# A helical minibinder on the sheet of a PPOX class enzyme

## The starting design

The starting design was a helical minibinder of 79 residues, set against the strands and adjoining loops of a PPOX class F420-dependent enzyme from Halobacteria. All structures and changes in binding described here were predicted by computation, and none was measured.

Target sequence: MTPEERAFLERARVAALATVDAEGRPHVVPICFAVLEPAARSARPEPANASGTGNGAPDDGTDGSRLVSAIDEKPKSTADLQRVRNVQANPRVTVLVDRYREDWSRLAWLQGRGRARILESDASGHADAVSALEAKYDQYGHHELGDRPIVSIAIERTVSWGALTDE

Starting binder sequence: MDEEVKALALAIRQMAKIYLGLLAGGFSDEALEKIQEEAKDLLREIYKEAKDKKNARILIEYLASLFEIDEEFLKEEFN

Predicted complex (target, then binder):
């Protein structure tokens, strides 16, 4: 994921999350989300690529960038339950962030495709996801997310339209 | 008239969520194309209703891209 794509996602507040059930039936819901980057990696540990020779696969289909979203501890609707069931049955998901403005010179969108898993409160990475969501959304308040499952999405590829750097 | 363009844009953006779901579900090309053709009809309505055709072209390009409608269609329809 490029720095421009990352910044676009960090500024955006709502995404559409598409999941599928075991029969392939789609389910699309809005989500609040935060971007998580891998822990501080100063450089790749591969010394052969440190010189910038550019061999191998410079793509980062597994660059560790994740989108995280909280699920209500007590599902308020069938949609919350369906999302969890779908991810557990079929981890492939698609995310769309569309920046719609009435000033149409500022339109853009970003679509991410990847794999999701459900993090329960005791799972590795849950605390980091909660911290990122609480930092981004005032409505979550301290400790409100600690017991909620997290949908964690490893972004494998992206497509976009428009100038992602415009505000 | 600005309200009608806004309402059409909202409707098309909701259709784009359906399109996203069909892509994720691996639906047939025929199902995807049917939604694309309906989106094209609404894009023509935006162009018809818009007072500023040049500005509307930007909105139309954005909306079309959500459905993977290519730029050749846009060049042919909205010159």
């Amino acid at each position: 994921m490029t720095p421009e794509e990352r910044a676009f996602l960090e500024r955006a507040r709502v995404a559409a999350l598409a999941t599928v059930d075991a029969e392939g039936r789609p389910h699309v819901v809005p989500i609040c989300f935060a971007v998580l980057e891998p822990a501080a990696r100063s450089a790749r540990p591969e010394p052969a690529n440190a010189s910038g020779t550019g061999n191998g696969a410079p793509d980062d289909g597994t660059d560790g960038s994740r989108l995280v979203s909280a699920i209500d501890e007590k599902p308020k609707s069938t949609a919350d339950l369906q999302r969890v069931r779908n991810v557990q049955a079929n981890p492939r998901v698609t995310v769309l962030v569309d920046r719609y403005r009435e000033d149409w010179s500022r339109l853009a969108w970003l679509q991410g495709r990847g794999r999701a898993r459900i993090l329960e409160s005791d799972a590795s990475g849950h605390a980091d996801a909660v911290s990122a969501l609480e930092a981004k959304y005032d409505q979550y308040g301290h400790h409100e997310l600690g017991d909620r499952p997290i949908v964690s999405i490893a972004i494998e590829r992206t497509v976009s339209w428009g100038a992602l750097t415009d505000e | 008239m600005d309200e009608e363009v806004k309402a059409l844009a909202l409707a098309i953006r909701q259709m784009a969520k359906i399109y996203l779901g069909l892509l994720a579900g691996g639906f047939s090309d025929e199902a995807l194309e049917k939604i694309q053709e309906e989106a094209k009809d609404l894009l023509r309505e935006i162009y018809k209703e818009a007072k500023d055709k040049k500005n509307a072209r930007i909105l139309i390009e954005y909306l079309a891209s959500l459905f993977e409608i290519d730029e050749e269609f846009l060049k042919e329809e909205f010159n």

Helix 1 of the binder combined polar and nonpolar contacts. Its K6 and R13 formed salt bridges with the target's E102 and D98, respectively, and R13 also lay against Y100. Further along, K17 met the target's A16, L20 rested on A18, T94, L96 and Q111, and the loop residue F27 covered P26.

Helix 3 faced a largely aromatic surface. Its N55, I58 and L59 joined V5 of helix 1 around the target's W104. Binder Y62 lay against L107, A108, W109 and W161 and hydrogen bonded to D98. Binder S65 touched W161 and hydrogen bonded to W109, while L66 contacted L96 and W109.

## The contact faces of helices 1 and 3

Trial 1 combined L59->F and L66->E in helix 3, and ranked far lower than the starting design. The leucines had covered the target's W104 and its L96 and W109, respectively, but the mutant could not be placed with confidence. A larger ring may have crowded W104, or a carboxylate may have been costly to bury on a nonpolar patch.

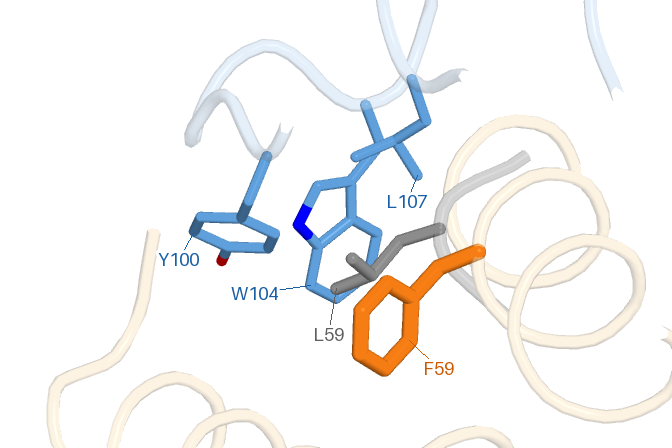
L59->F beside the target's Y100, W104 and L107, with the old side chain in gray, the new one in orange and target residues in blue. In every panel, a dashed line is a polar contact in that particular model; the discussion ignores those that don't recur across predictions.

In trial 2, G21->Y in helix 1 and S65->F in helix 3 were predicted to impair binding greatly. G21 had only grazed the target's A18, P26 and V28, whereas S65 had supplied a hydrogen bond to W109. No reliable binding mode emerged, possibly because an aromatic ring lacked room at one or both sites.

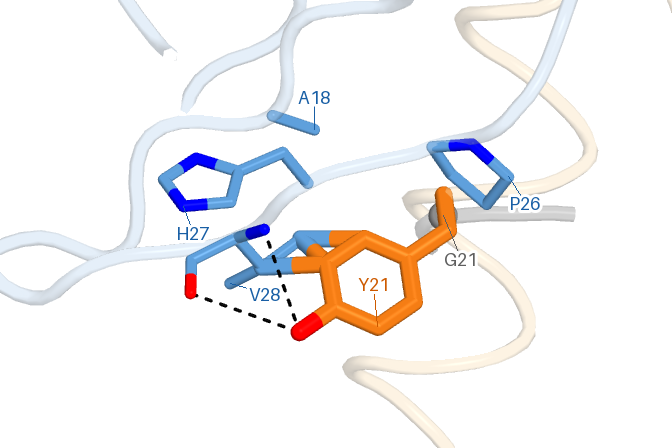
G21->Y with the target's A18, P26, H27 and V28.

Trial 3 paired L59->F with L66->A, and predicted affinity was far lower. The binder again had no dependable placement. Since no charge was introduced, burial of glutamate could not explain both results with F59. The shared phenylalanine was suspect, although alanine would also have left the target's L96 and W109 poorly covered.

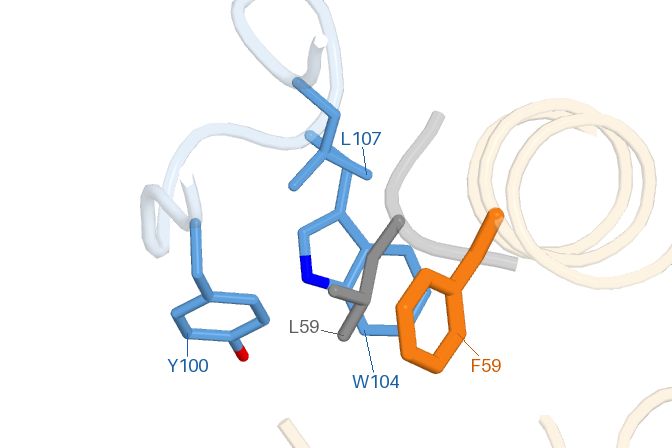
L59->F near the target's Y100, W104 and L107.

Trial 4 introduced L23->Q in helix 1 and Y62->F in helix 3, and ranked higher. Like the leucine before it, Q23 only brushed the target's Q111 and R113. F62 gave up the hydrogen bond to D98 but kept the contacts with L107, A108, W109 and W161, and binder A9 came to rest on Y100. The ring thus appeared to matter more than its hydroxyl, although the gain could not be assigned to either mutation. Both were carried forward in the new parent sequence, the best design up to that point.

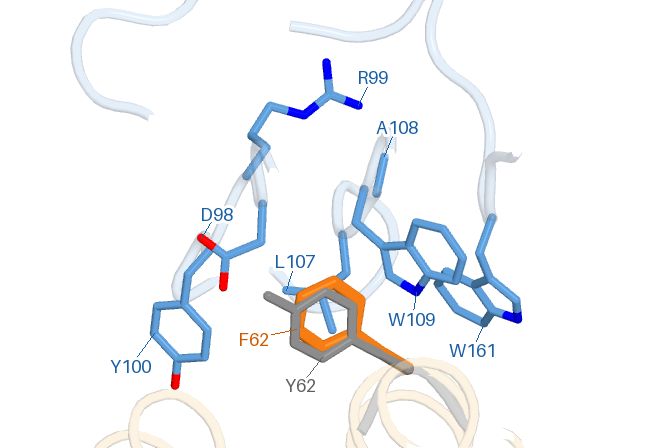
Y62->F among the target's D98, Y100, L107, A108, W109 and W161.

## Helix 1 along the strands

The helix 1 mutations of trial 5, R13->Y and A24->V, were predicted to impair binding severely. Valine made firmer contact with the target's A18, V20 and T94, which alanine had scarcely reached. Y13 touched and hydrogen bonded to D98 but could not form a salt bridge, and both it and A9 were out of contact with Y100. These losses may have outweighed any benefit from valine.

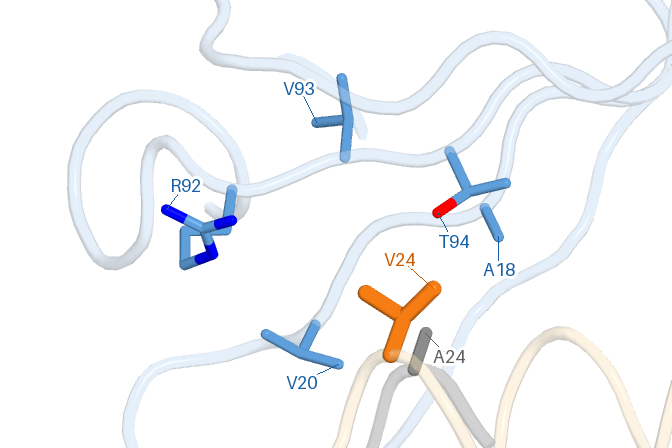
A24->V facing the target's A18, V20, R92, V93 and T94.

With A24->L in helix 1 and I35->V in helix 2, trial 6 ranked far higher than the parent sequence. Leucine extended across the target's A18, T19, V20, R92 and V93, apparently filling a site that alanine had left mostly vacant. Neither residue at position 35 made a lasting target contact. Burial of nonpolar surface by L24 was therefore the likelier explanation, although an effect of V35 on the binder's fold could not be excluded. Both mutations entered the parent sequence.

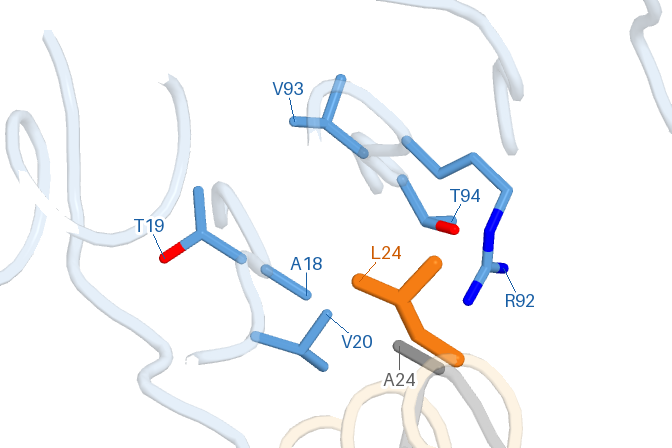
A24->L against the target's A18, T19, V20, R92 and V93.

## The aromatic surface and the interface margins

Trial 7, with L22->Q in helix 1 and L66->M in helix 3, left predicted affinity about the same. Position 22 stayed at the fringe of the target's P26, where a polar group could probably remain hydrated. M66 kept the contact with W109 but lost L96, suggesting some latitude for a flexible nonpolar side chain. The parent sequence was retained.

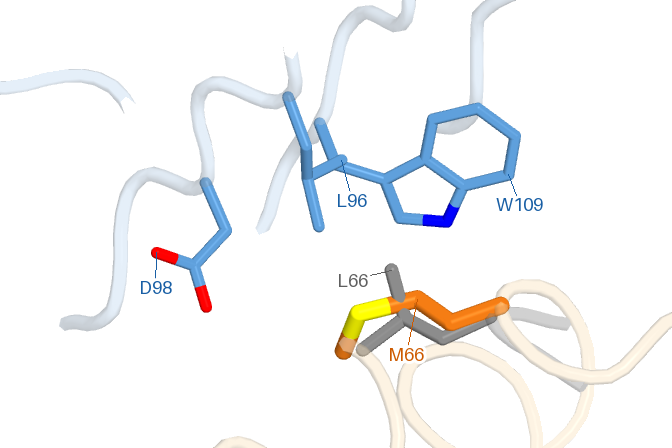
L66->M beside the target's L96, D98 and W109.

Trial 8 made the loop mutation F27->Y together with F62->K, and ranked lower. Y27 covered the target's P26 as phenylalanine had. K62 gained a salt bridge with D98 and still touched L107, W109 and W161, but lost A108. Binder A9 also parted from Y100, and L20 from L96. The new ion pair seemed a poor exchange for a broad ring among hydrophobic neighbors.

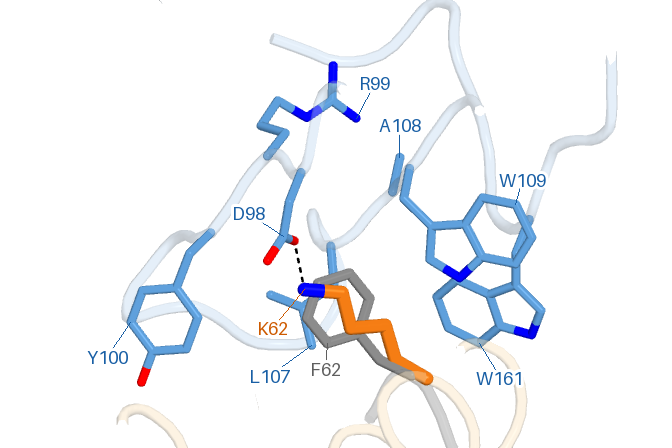
F62->K with the target's D98, L107, A108, W109 and W161.

When trial 9 combined F27->Y with L66->M, the ranking was essentially unchanged, and neither mutation was kept. Y27 remained on the target's P26, while M66 touched D98 and W109 instead of L96 and W109. Binder K6 no longer rested on E102, nor L20 on L96, at little apparent cost. The tolerance of Y27 here pointed to K62 as the main liability in the previous trial.

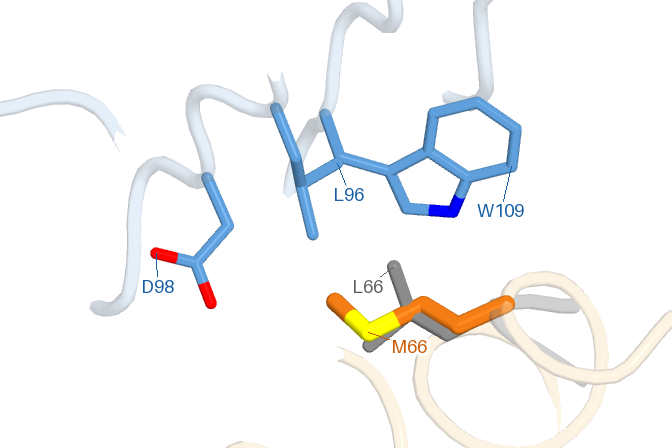
L66->M near the target's L96, D98 and W109.

In trial 10, L22->Q and the helix 3 mutation E61->K made no appreciable difference to predicted binding. Positions 22 and 61 skimmed the target's P26 and W161, respectively, both before and after. Even a charge reversal was accommodated, probably because position 61 had no close charged partner on the target. The parent sequence stood.

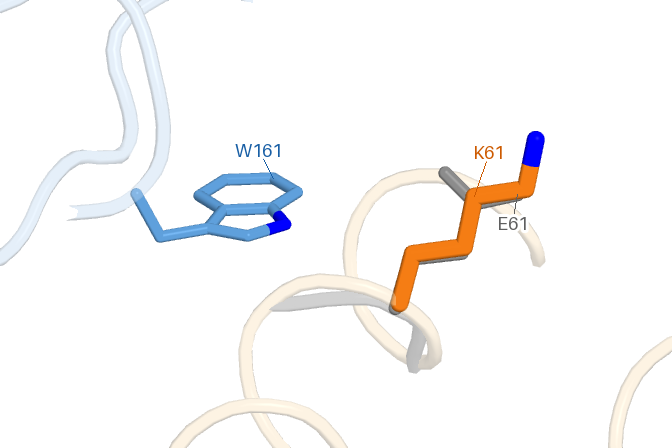
E61->K next to the target's W161.

Predicted affinity was lower in trial 11, which carried R13->Q and S65->W. Glutamine replaced the salt bridge to the target's D98 with hydrogen bonds to its side chain and backbone, and Y100 lost contact with binder positions 9 and 13. W65 lay against W109 and W161 without the serine's hydrogen bond. Elsewhere, binder Q23 hydrogen bonded to R113, while F62 touched R99 and bonded to W109 through its backbone. These additions apparently did not make up for the interactions lost. As in trial 5, removal of R13 coincided with release of Y100.

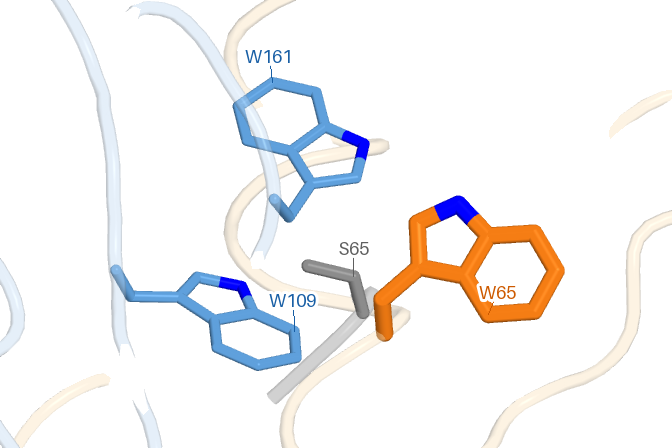
S65->W against the target's W109 and W161.

Trial 12 brought together L59->W and F62->L, and ranked far lower. In the parent sequence, L59 had contacted the target's W104 and L107, and F62 had spanned L107, A108, W109 and W161. The mutant gave no credible complex. All the designs with an aromatic residue at 59 shared this result, consistent with limited space there, although each carried a second mutation. Here, loss of the ring at 62 may also have contributed.

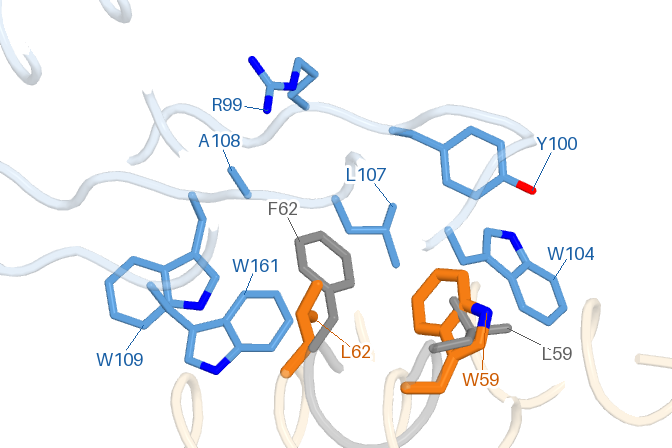
F62->L and L59->W among the target's W104, L107, A108, W109 and W161.

## The site around the target's A18 and V20

Trial 13 changed helix 1 with K17->V and L24->R, which were predicted to impair binding greatly. Position 17 exchanged the target's A16 for V28. R24 reached A18, V20, R92 and V93 but not T19. Its positive charge was plausibly unwelcome on a mostly nonpolar site bordered by R92, though V17 may have shared the responsibility.

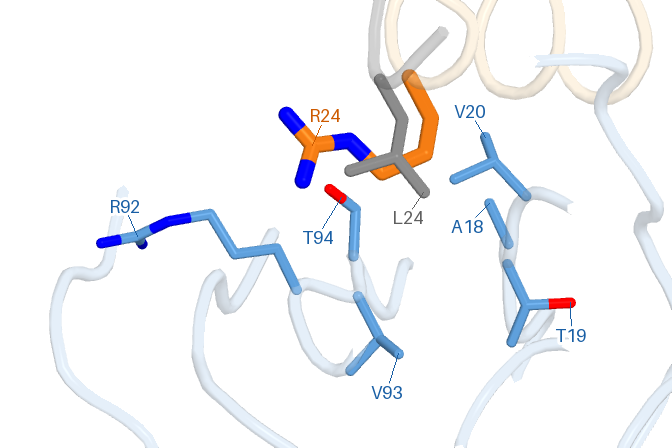
L24->R facing the target's A18, T19, V20, R92 and V93.

The combination of L24->M and E61->R in trial 14 ranked lower. R61, like glutamate, hardly reached the target's W161. M24 kept A18, V20 and V93 and added T94, but lost T19 and R92, while binder L20 left Q111. Because position 61 had already tolerated a positive charge, methionine was the more probable cause. Its unbranched chain seemed to fit less well than leucine.

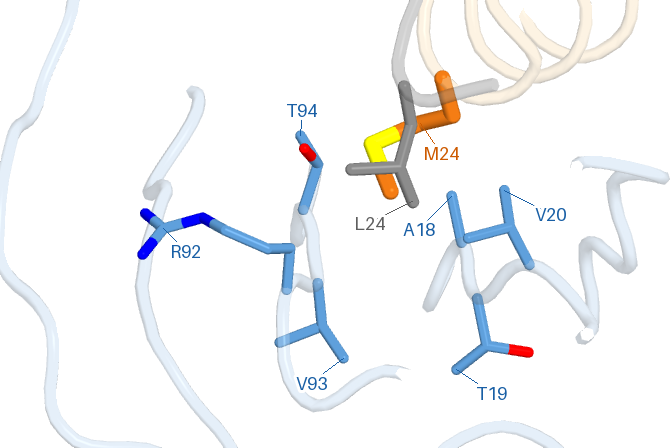
L24->M with the target's A18, T19, V20, R92, V93 and T94.

For Q23->S and L24->V in trial 15, predicted affinity was far lower. Serine lost the glutamine's marginal contact with the target's R113. Valine touched A18, V20 and T94, as in trial 5, and fell short of T19, R92 and V93. Its shorter reach was the likely problem, perhaps compounded by the poor helix propensity of a β-branched residue.

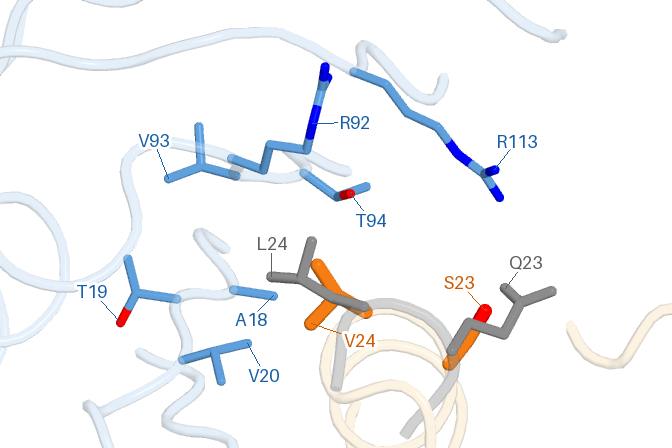
L24->V and Q23->S near the target's A18, T19, V20, R92, V93 and R113.

Trial 16 paired G21->K with L24->V and ranked far lower. Lysine lay against the target's P26 and V28, which glycine had only grazed, but V24 retained just A18 and binder L20 lost Q111. A side chain at 21 may have held the helix away from the sheet, a possibility also consistent with trial 2. The valine, however, could have accounted for much of the decline.

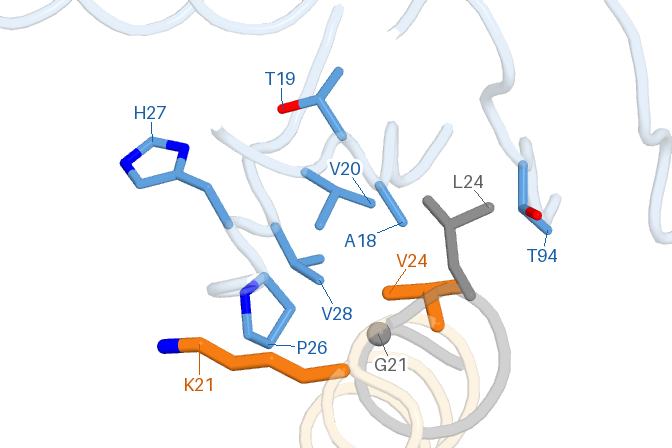
L24->V and G21->K beside the target's A18, T19, V20, P26 and V28.

## The final complex

The best design overall came from trial 6 and differed from the start by L23->Q, A24->L, I35->V and Y62->F. It ranked far higher than the starting design, and its interface was predicted with confidence.

Final binder sequence: MDEEVKALALAIRQMAKIYLGLQLGGFSDEALEKVQEEAKDLLREIYKEAKDKKNARILIEFLASLFEIDEEFLKEEFN

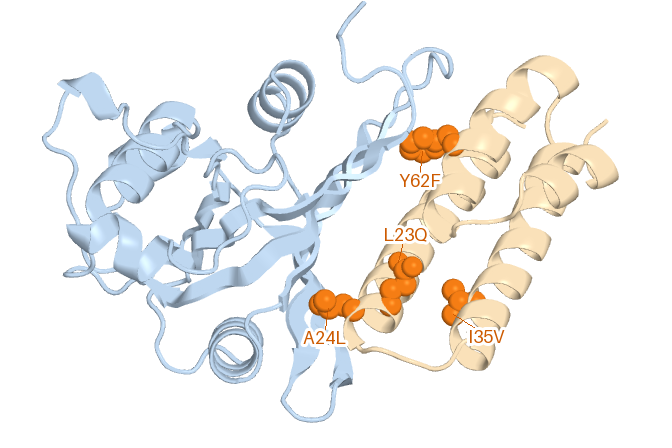
The whole final complex, with the target in pale blue, the binder in pale orange and the side chains that differ from the start as orange spheres.

## What this target wants from a binder

The predictions favored nonpolar side chains matched in shape to the sheet. The clearest preference was for leucine at binder position 24, across the target's A18, T19, V20, R92 and V93. Designs with alanine, valine, methionine or arginine there all ranked lower. L20 covered the adjoining strand surface, though it was never varied.

On helix 3, the favored arrangement was an aromatic ring at 62, phenylalanine in the best design, against the target's L107, A108, W109 and W161. It was accompanied by leucine at 59 on W104, a small hydrogen-bonding serine at 65, and leucine or methionine at 66 on W109. Binder V5, N55 and I58 completed the packing around W104. The acidic D98 and E102 were met by binder R13 and the unvaried K6, with R13 also covering Y100. The binder's margins were more permissive, accepting glutamine at 22, tyrosine at 27 and lysine at 61.

The predictions argued against aromatic residues at 59 or 65, large side chains at 21, replacement of R13, loss of the ring at 62, and charged or very small residues at 24 or 66. Because mutations were made in pairs, these cautions remain inferences, firmest where the same pattern recurred with different partners.